# A nanobody against the strand and helix of a HicB antitoxin

An exposed β-strand offers backbone groups that need precisely placed hydrogen-bond partners. The helix beside it mixes charged side chains with small nonpolar ones, so a binder must cover the greasy patches without stranding a charge. That is the problem posed by this site on a Streptomyces HicB family antitoxin, from a type II toxin-antitoxin system.

Target sequence: MTIKVSAVVSHESPWWVARCVEAEVSSQGTSEQEALENLKDAVEAYLKAEPILTLDEPPRLEEIEVGS

Starting nanobody, 121 residues: QVQLQESGGGLVQAGGSLRLSCAASGRGFSIYLMGWYRQAPGKERELVATITSSGIINYADSVRGRFTIARDNAKNTVYLQMNSLNPEDTAVYYCNALVRQPGESGKFAYWGQGTQVTVSS

Folding the sequences together gives this model.
């Protein structure tokens, strides 16, 4: 059985950073694919030690306006 | 930033043993979990073993009974004792550390550069 979790990816040169919202685990790589692969492995290791996610619904991405 | 340095890889005959080490260095982080992954040519990276700061250990089924993970919390170092090696264990072995800053719930995973283990028949 597999579960789906959400990842937010950002380019923070020279790294790509991937953050899993449900587990509060992040990782990085030199490409988007590498960052996501690293994140997947890290979340799997984390869940073997801590098999509880903190969110009961998938997170949503929303835009908000802020002053500049 | 946490930096990870693996050592102990090399060439060994089937039935032999190797001990890998991985030292984490950096400022002001607590390590939640350290572990080892491996990747053989043409295969996906797979988890080998992990150990948490509290001593919870997990092994992949393929290495259980042959490999032993241990850690030295004072040195932020993890070890992997690999016994009864066979050619299927040939891979690049990567160290991993899941790190938390004091007062934060979030964790960041850092990866080493890898060390080659080659098991010949």

All structures and binding outcomes here are computed, and none has been measured. Residues are numbered sequentially along each chain, with no antibody numbering scheme.

In the starting model, the binder's CDR3 residues Lys107 and Ala109 pair backbone to backbone with the target strand at Glu24 and Ser26, and Phe108 lies across the sheet between them. The binder's framework residues Tyr37, Arg45, Leu47 and Trp111 meet the target helix around Asn38, Asp41 and Lys48. Each variant is built on the running best, initially this design.

## 1. L33Y + L98V

With L33Y + L98V, predicted binding drops sharply. The binder's Leu33 (CDR1) rests on target Ala45, and its Leu98 (CDR3) on target Val25 and Tyr46. The variant has no reliable docked structure. Tyrosine may crowd the helix or valine may fall short of the nonpolar patch, but the pair cannot separate these explanations.

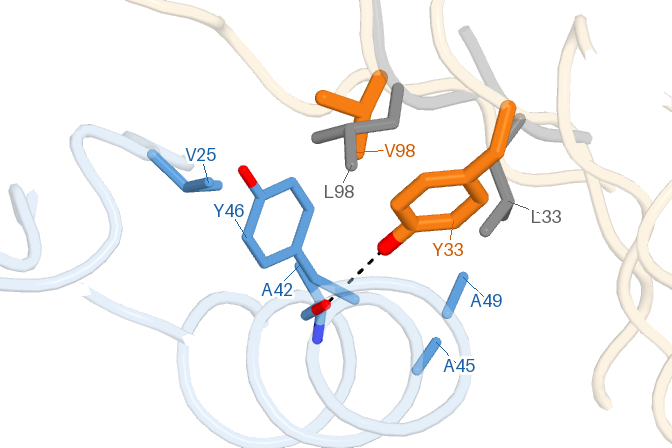
L33Y + L98V near target Val25, Ala45 and Tyr46, with old side chains in gray, new ones in orange and target residues in blue. Dashes in these pictures mark polar contacts in a single prediction; some don't hold up in repeat predictions, and the text doesn't count them.

## 2. T50K + S105A

The T50K + S105A mutant is expected to bind far less avidly than the running best. The binder's Thr50 (CDR2) only grazes target Ala45, and its Ser105 (CDR3) grazes target Glu24. The model cannot place the variant with confidence. Lysine might bring an unpaired charge against the helix, while alanine removes a hydroxyl near a carboxylate.

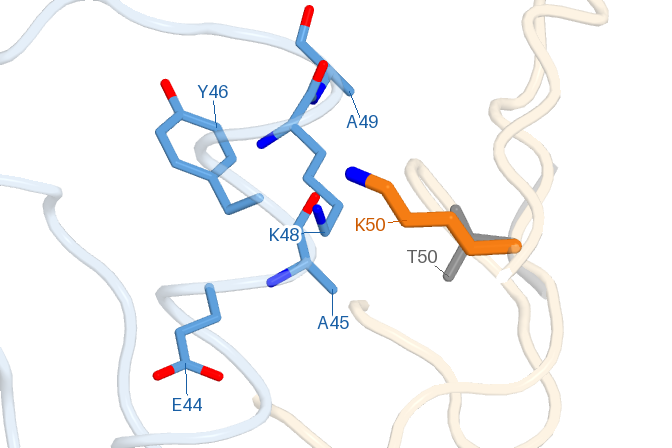
T50K, with the variant laid onto the earlier design's pose, near target Glu44, Ala45 and Lys48.

## 3. T52S + Y110K

With T52S + Y110K on the binder, modelled affinity falls far below the running best. The binder's Thr52 (CDR2) and Tyr110 (CDR3) make only glancing contact with target Ala49 and Gln28, respectively, yet no dependable binding mode remains. Such light contacts do not explain the loss.

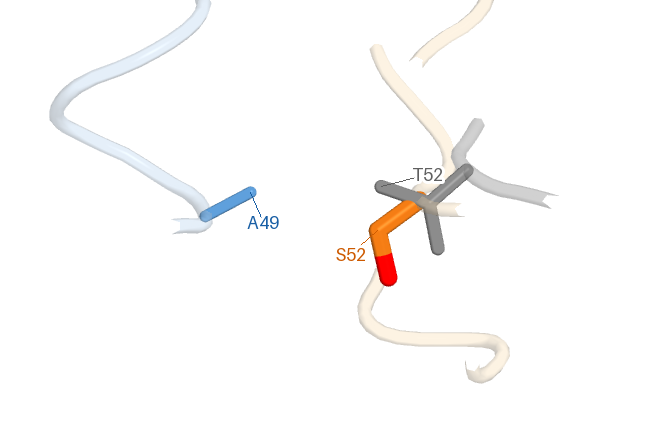
T52S beside target Ala49.

## 4. K107P + F108W

The binder bearing K107P + F108W is predicted to engage the target less tightly than the running best. Proline has no backbone NH, and binder position 107 loses its hydrogen bond with target Glu24 and its contact with Tyr46, keeping the bond to Ser26. The binder's Trp108 reaches target Arg19 but leaves Gln28, while its Ala109 and Trp111 both lose hydrogen bonds to target Ser27. The strand pairing appears to fray, though either substitution could be responsible.

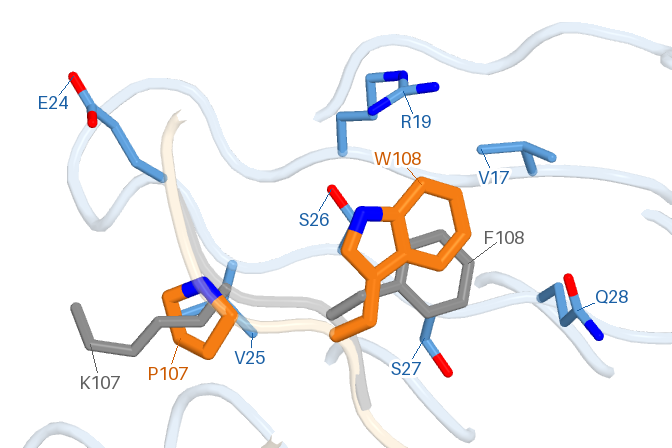
K107P + F108W along target Glu24 to Gln28, with Val17 and Arg19.

## 5. N58I + Y110R

Following N58I + Y110R, the binder is expected to hold the target much more weakly. Its Asn58 (CDR2) skims target Lys48 and Ala49, its Tyr110 skims target Gln28, and the variant's placement is uncertain. Both variants with a cation at binder position 110 fare badly, so the tyrosine may support the CDR3 loop, but each carries a second substitution.

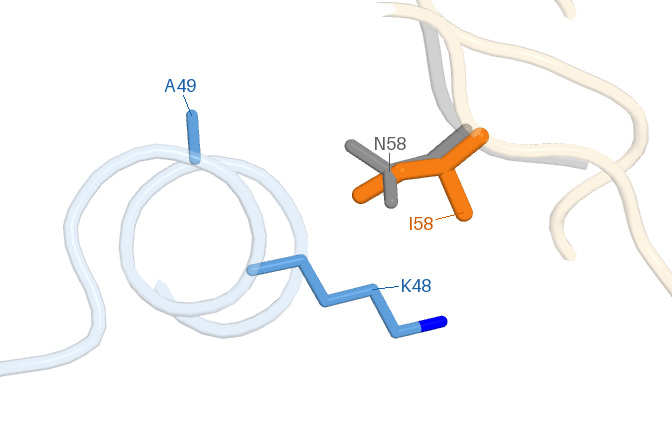
N58I near target Lys48 and Ala49.

## 6. N58Y

With N58Y, predicted binding goes up. Where asparagine only skims the helix, the binder's Tyr58 settles against target Lys48, and its Leu47 gains contact with target Ala45. A flat ring can cover the methylene groups of a lysine while leaving the charged tip in water, which plausibly accounts for the gain. This lone substitution earns the credit and joins the running best.

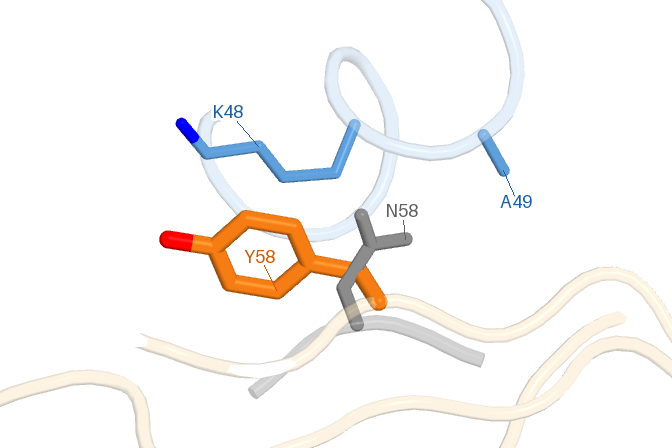
N58Y near target Lys48 and Ala49.

## 7. Y32K + K107L

The Y32K + K107L mutant should, by prediction, bind about as well as the running best. At binder position 32 (CDR1), lysine trades tyrosine's contact with target Tyr46 and hydrogen bond to Glu50 for a salt bridge with Glu50. The binder's Leu107 keeps the backbone bonds to target Glu24 and Ser26 and touches Val25 as well as Tyr46. The changes may each be neutral or may cancel, and neither is kept from this variant.

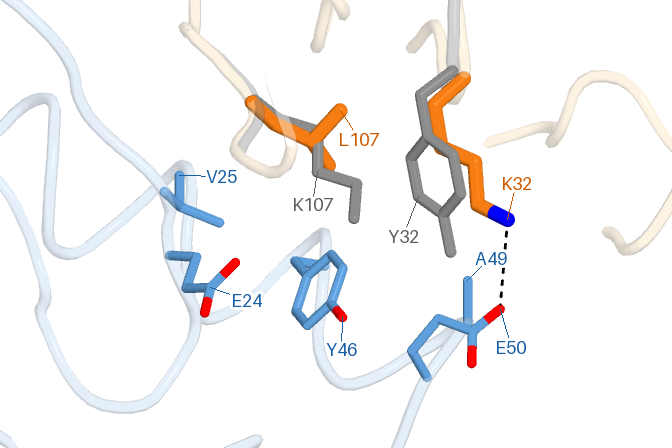
Y32K + K107L near target Glu24, Val25, Tyr46 and Glu50.

## 8. L98W + K107L

With L98W + K107L on the binder, computed affinity rises above the running best. The binder's Leu98 leans on target Tyr46, whereas Trp98 covers target Ala42 and Ala45 and hydrogen-bonds to the Ala42 backbone. Small alanines leave room for a broad indole, which also brings an NH donor. The binder's Leu33 loses its hold on target Ala45, and its Leu107 retains the strand pairing and the target Tyr46 contact.

The new contacts point to tryptophan, but it is not tested alone. Both substitutions are carried forward alongside N58Y.

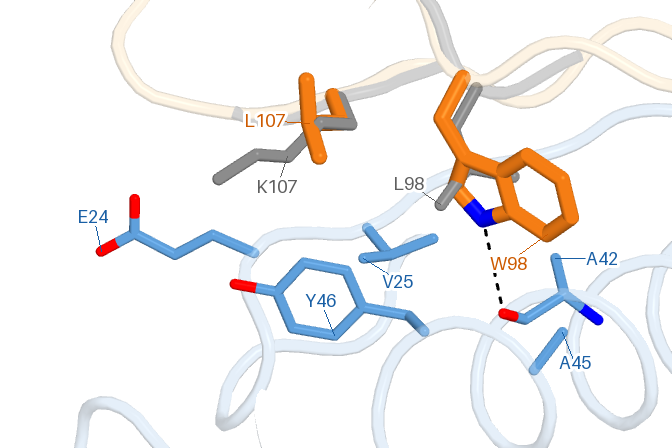
L98W + K107L near target Val25, Ala42, Ala45 and Tyr46.

## 9. Y58W + F108D

The binder bearing Y58W + F108D is predicted to engage the target far less tightly than the running best. Its Tyr58 covers target Lys48, and its Phe108 spans target Val17, Ser26, Ser27 and Gln28. No credible complex emerges for the variant. Aspartate would put a charge where a ring shields a valine, a likely cost, though the bulkier residue at 58 may contribute.

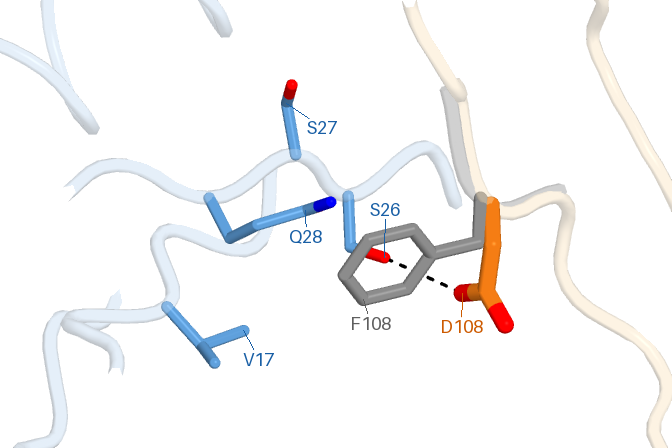
F108D near target Val17, Ser26, Ser27 and Gln28.

## 10. F108W

Following F108W, the binder is expected to bind less tightly. Its Trp108 keeps target Val17, Ser26 and Ser27 but exchanges Gln28 for Arg19, and its Leu33 picks up target Ala49. Here the substitution stands alone, so phenylalanine is the preferred ring. The larger indole may fit this face of the sheet less well, although the contacts show no obvious defect.

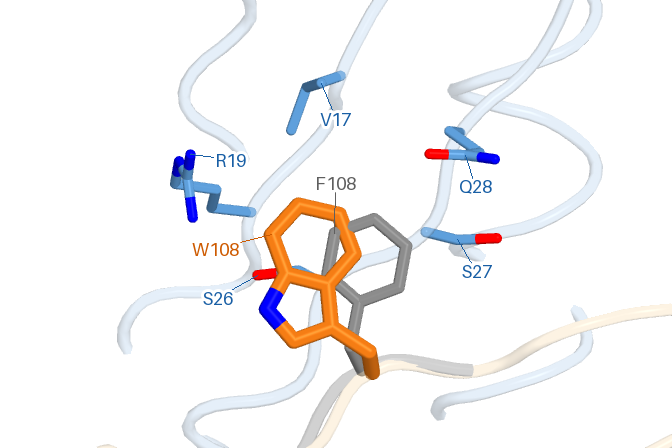
F108W over target Val17, Arg19 and Ser26 to Gln28.

## 11. Y32R + L107F

With Y32R + L107F, modelled binding goes down steeply. The binder's Arg32 hydrogen-bonds to target Tyr46 but gives up Glu50, and its Phe107 keeps the strand pairing but leaves target Tyr46. Elsewhere, the binder's Trp98 gains target Val25 and Tyr46 while losing its bond to the Ala42 backbone. The binder's Ser105 loses a hydrogen bond to target Glu24, and its Thr52 meets target Glu50. This suggests a shifted interface in which new packing fails to repay lost polar contacts.

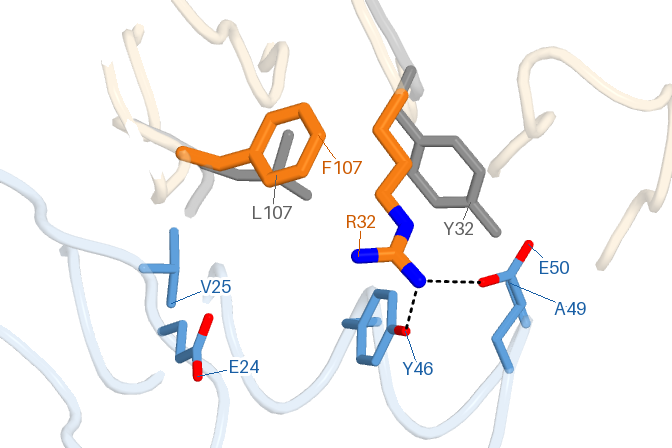
Y32R + L107F near target Glu24, Tyr46 and Glu50.

## 12. L33V + F108E

The L33V + F108E mutant is expected to bind much less avidly than the running best, and the model finds no convincing placement for it. The binder's Leu33 now only brushes the target helix, whereas its Phe108 makes broad contact around target Val17 and Ser26. An acid in place of that ring is the likelier cause, echoing F108D, but neither acid is tested alone.

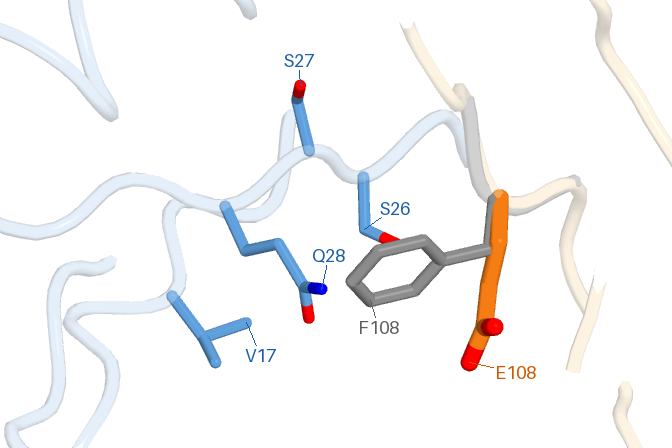
F108E near target Val17, Ser26, Ser27 and Gln28.

## 13. Y32Q + L107G

With Y32Q + L107G on the binder, predicted affinity is greatly decreased relative to the running best. The binder's Tyr32 and Leu107 both lean on target Tyr46, and Tyr32 also hydrogen-bonds to target Glu50. The variant has no trustworthy pose. It may uncover Tyr46 from both sides, and glycine may make the pairing strand too flexible.

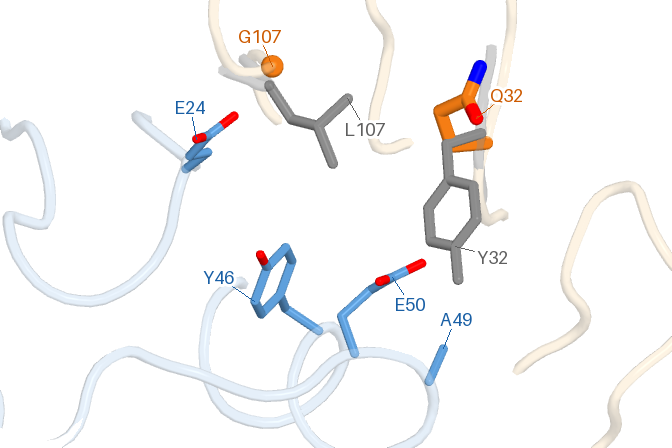
Y32Q + L107G near target Glu24, Tyr46 and Glu50.

## 14. Y58S + G106A

The binder bearing Y58S + G106A engages the target far less tightly in the model than the running best does. Its Ser58 makes no lasting contact where tyrosine covers target Lys48. In CDR3, its Ala106 presses on target Glu24, which glycine only grazes. Losing the ring fits the result with N58Y, but the added methyl could also strain a loop that relies on glycine.

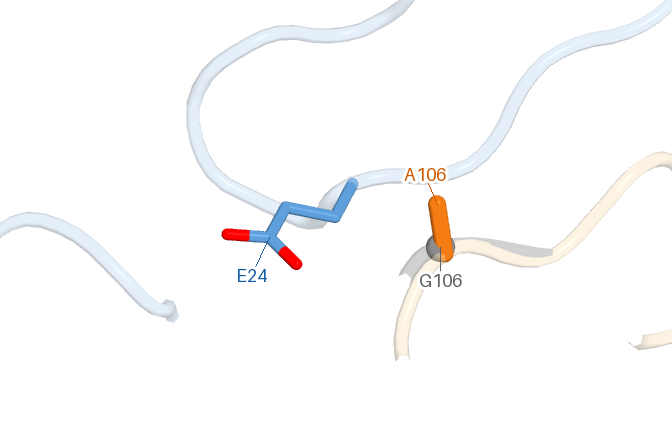
G106A beside target Glu24.

## 15. I56K + A109F

Following I56K + A109F, the binder is predicted to bind more tightly. Its Ile56 (CDR2) has no stable target contact, whereas Lys56 hydrogen-bonds to the backbone of target Ala49 at the helix end, where exposed carbonyls suit a cation. The binder's Phe109 keeps the backbone bond with target Ser26, drops the one to Ser27, and reaches target Asn38 and Ala42, apparently filling space between strand and helix. The binder's Trp111 switches its hydrogen bond from target Ser27 to Asn38, and its Trp98 gains target Tyr46.

Either substitution could drive the gain, and both enter the running best.

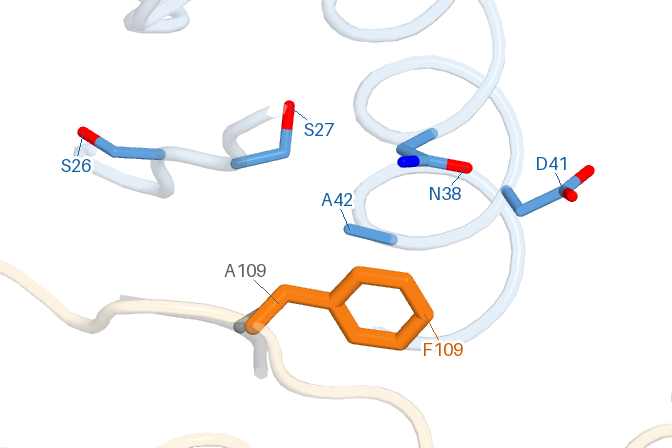
A109F among target Ser26, Ser27, Asn38, Asp41 and Ala42.

## 16. F108N + F109G

With F108N + F109G, computed binding falls sharply, and the docking becomes unreliable. The binder loses the ring that covers target Val17 and Ser26 together with the ring against target Asn38 and Ala42. Its backbone could still pair with the strand in principle, so nonpolar cover, backbone stiffness or both seem to be needed as well.

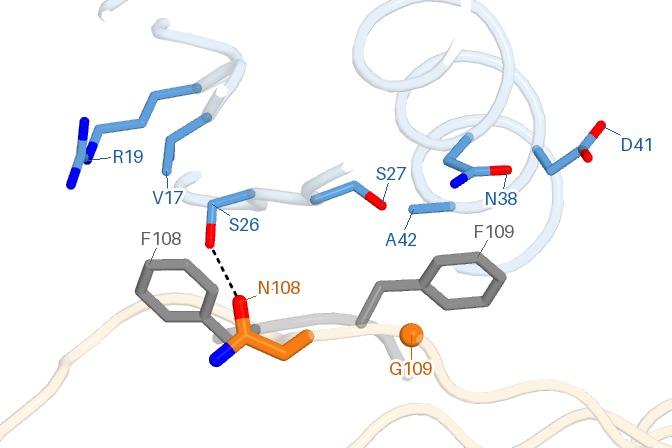
F108N + F109G near target Val17, Ser26, Asn38 and Ala42.

## 17. Y58W + W98Y

The Y58W + W98Y mutant is expected to bind far less avidly than the running best. The binder's Trp58 still covers target Lys48. Its Tyr98 keeps target Ala42 and Tyr46, hydrogen-bonding to both backbones, and gains Val25 but leaves Ala45. Its Trp111 loses the bond to target Asn38. These modest changes do not readily explain so large a drop, and either ring swap could be the cause.

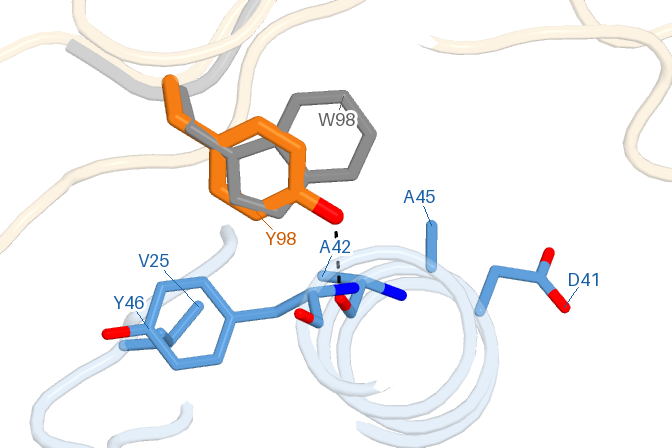
W98Y near target Val25, Ala42, Ala45 and Tyr46.

## What this target wants from a binder

The best design is variant 15, carrying I56K + N58Y + L98W + K107L + A109F. Its interface is modelled with confidence, and it is predicted to bind far better than the start.

Final sequence: QVQLQESGGGLVQAGGSLRLSCAASGRGFSIYLMGWYRQAPGKERELVATITSSGKIYYADSVRGRFTIARDNAKNTVYLQMNSLNPEDTAVYYCNAWVRQPGESGLFFYWGQGTQVTVSS

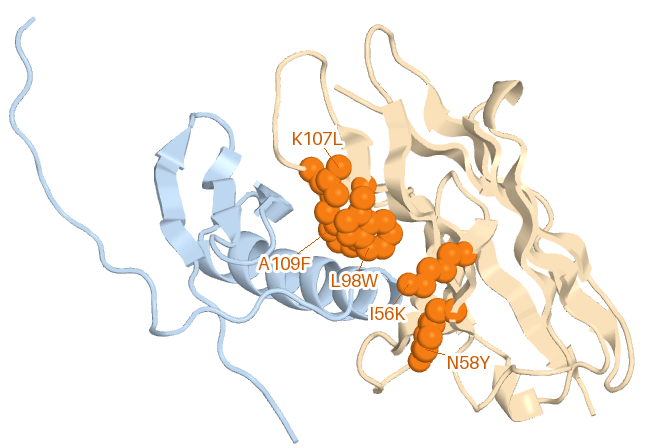
The final complex, with the target in pale blue, the binder in pale orange and side chains that differ from the start as orange spheres.

The predictions favor a CDR3 that pairs with target Glu24 and Ser26 through the backbone of binder positions 107 and 109. Leucine or lysine serves at 107, with phenylalanine at 108 over target Val17 and phenylalanine at 109 against target Asn38 and Ala42.

Along the helix, they favor binder Trp98 over target Ala42, Ala45 and Tyr46, binder Tyr58 on target Lys48, and binder Tyr32 against target Tyr46 and Glu50. Binder Lys56 supplies a donor to the target Ala49 backbone. The binder's Tyr37, Arg45, Leu47 and Trp111 hold target Asn38, Asp41, Ala45 and Lys48, though these framework positions are never varied.

The clearest thing to avoid is tryptophan at binder position 108, which lowers predicted binding on its own. Paired substitutions also argue, less directly, against acids or asparagine at 108, proline, glycine or phenylalanine at 107, glycine at 109, cations at 110, and tryptophan or serine at 58. Contacts gained are an unreliable guide here, since several variants add them and still fare worse in the model.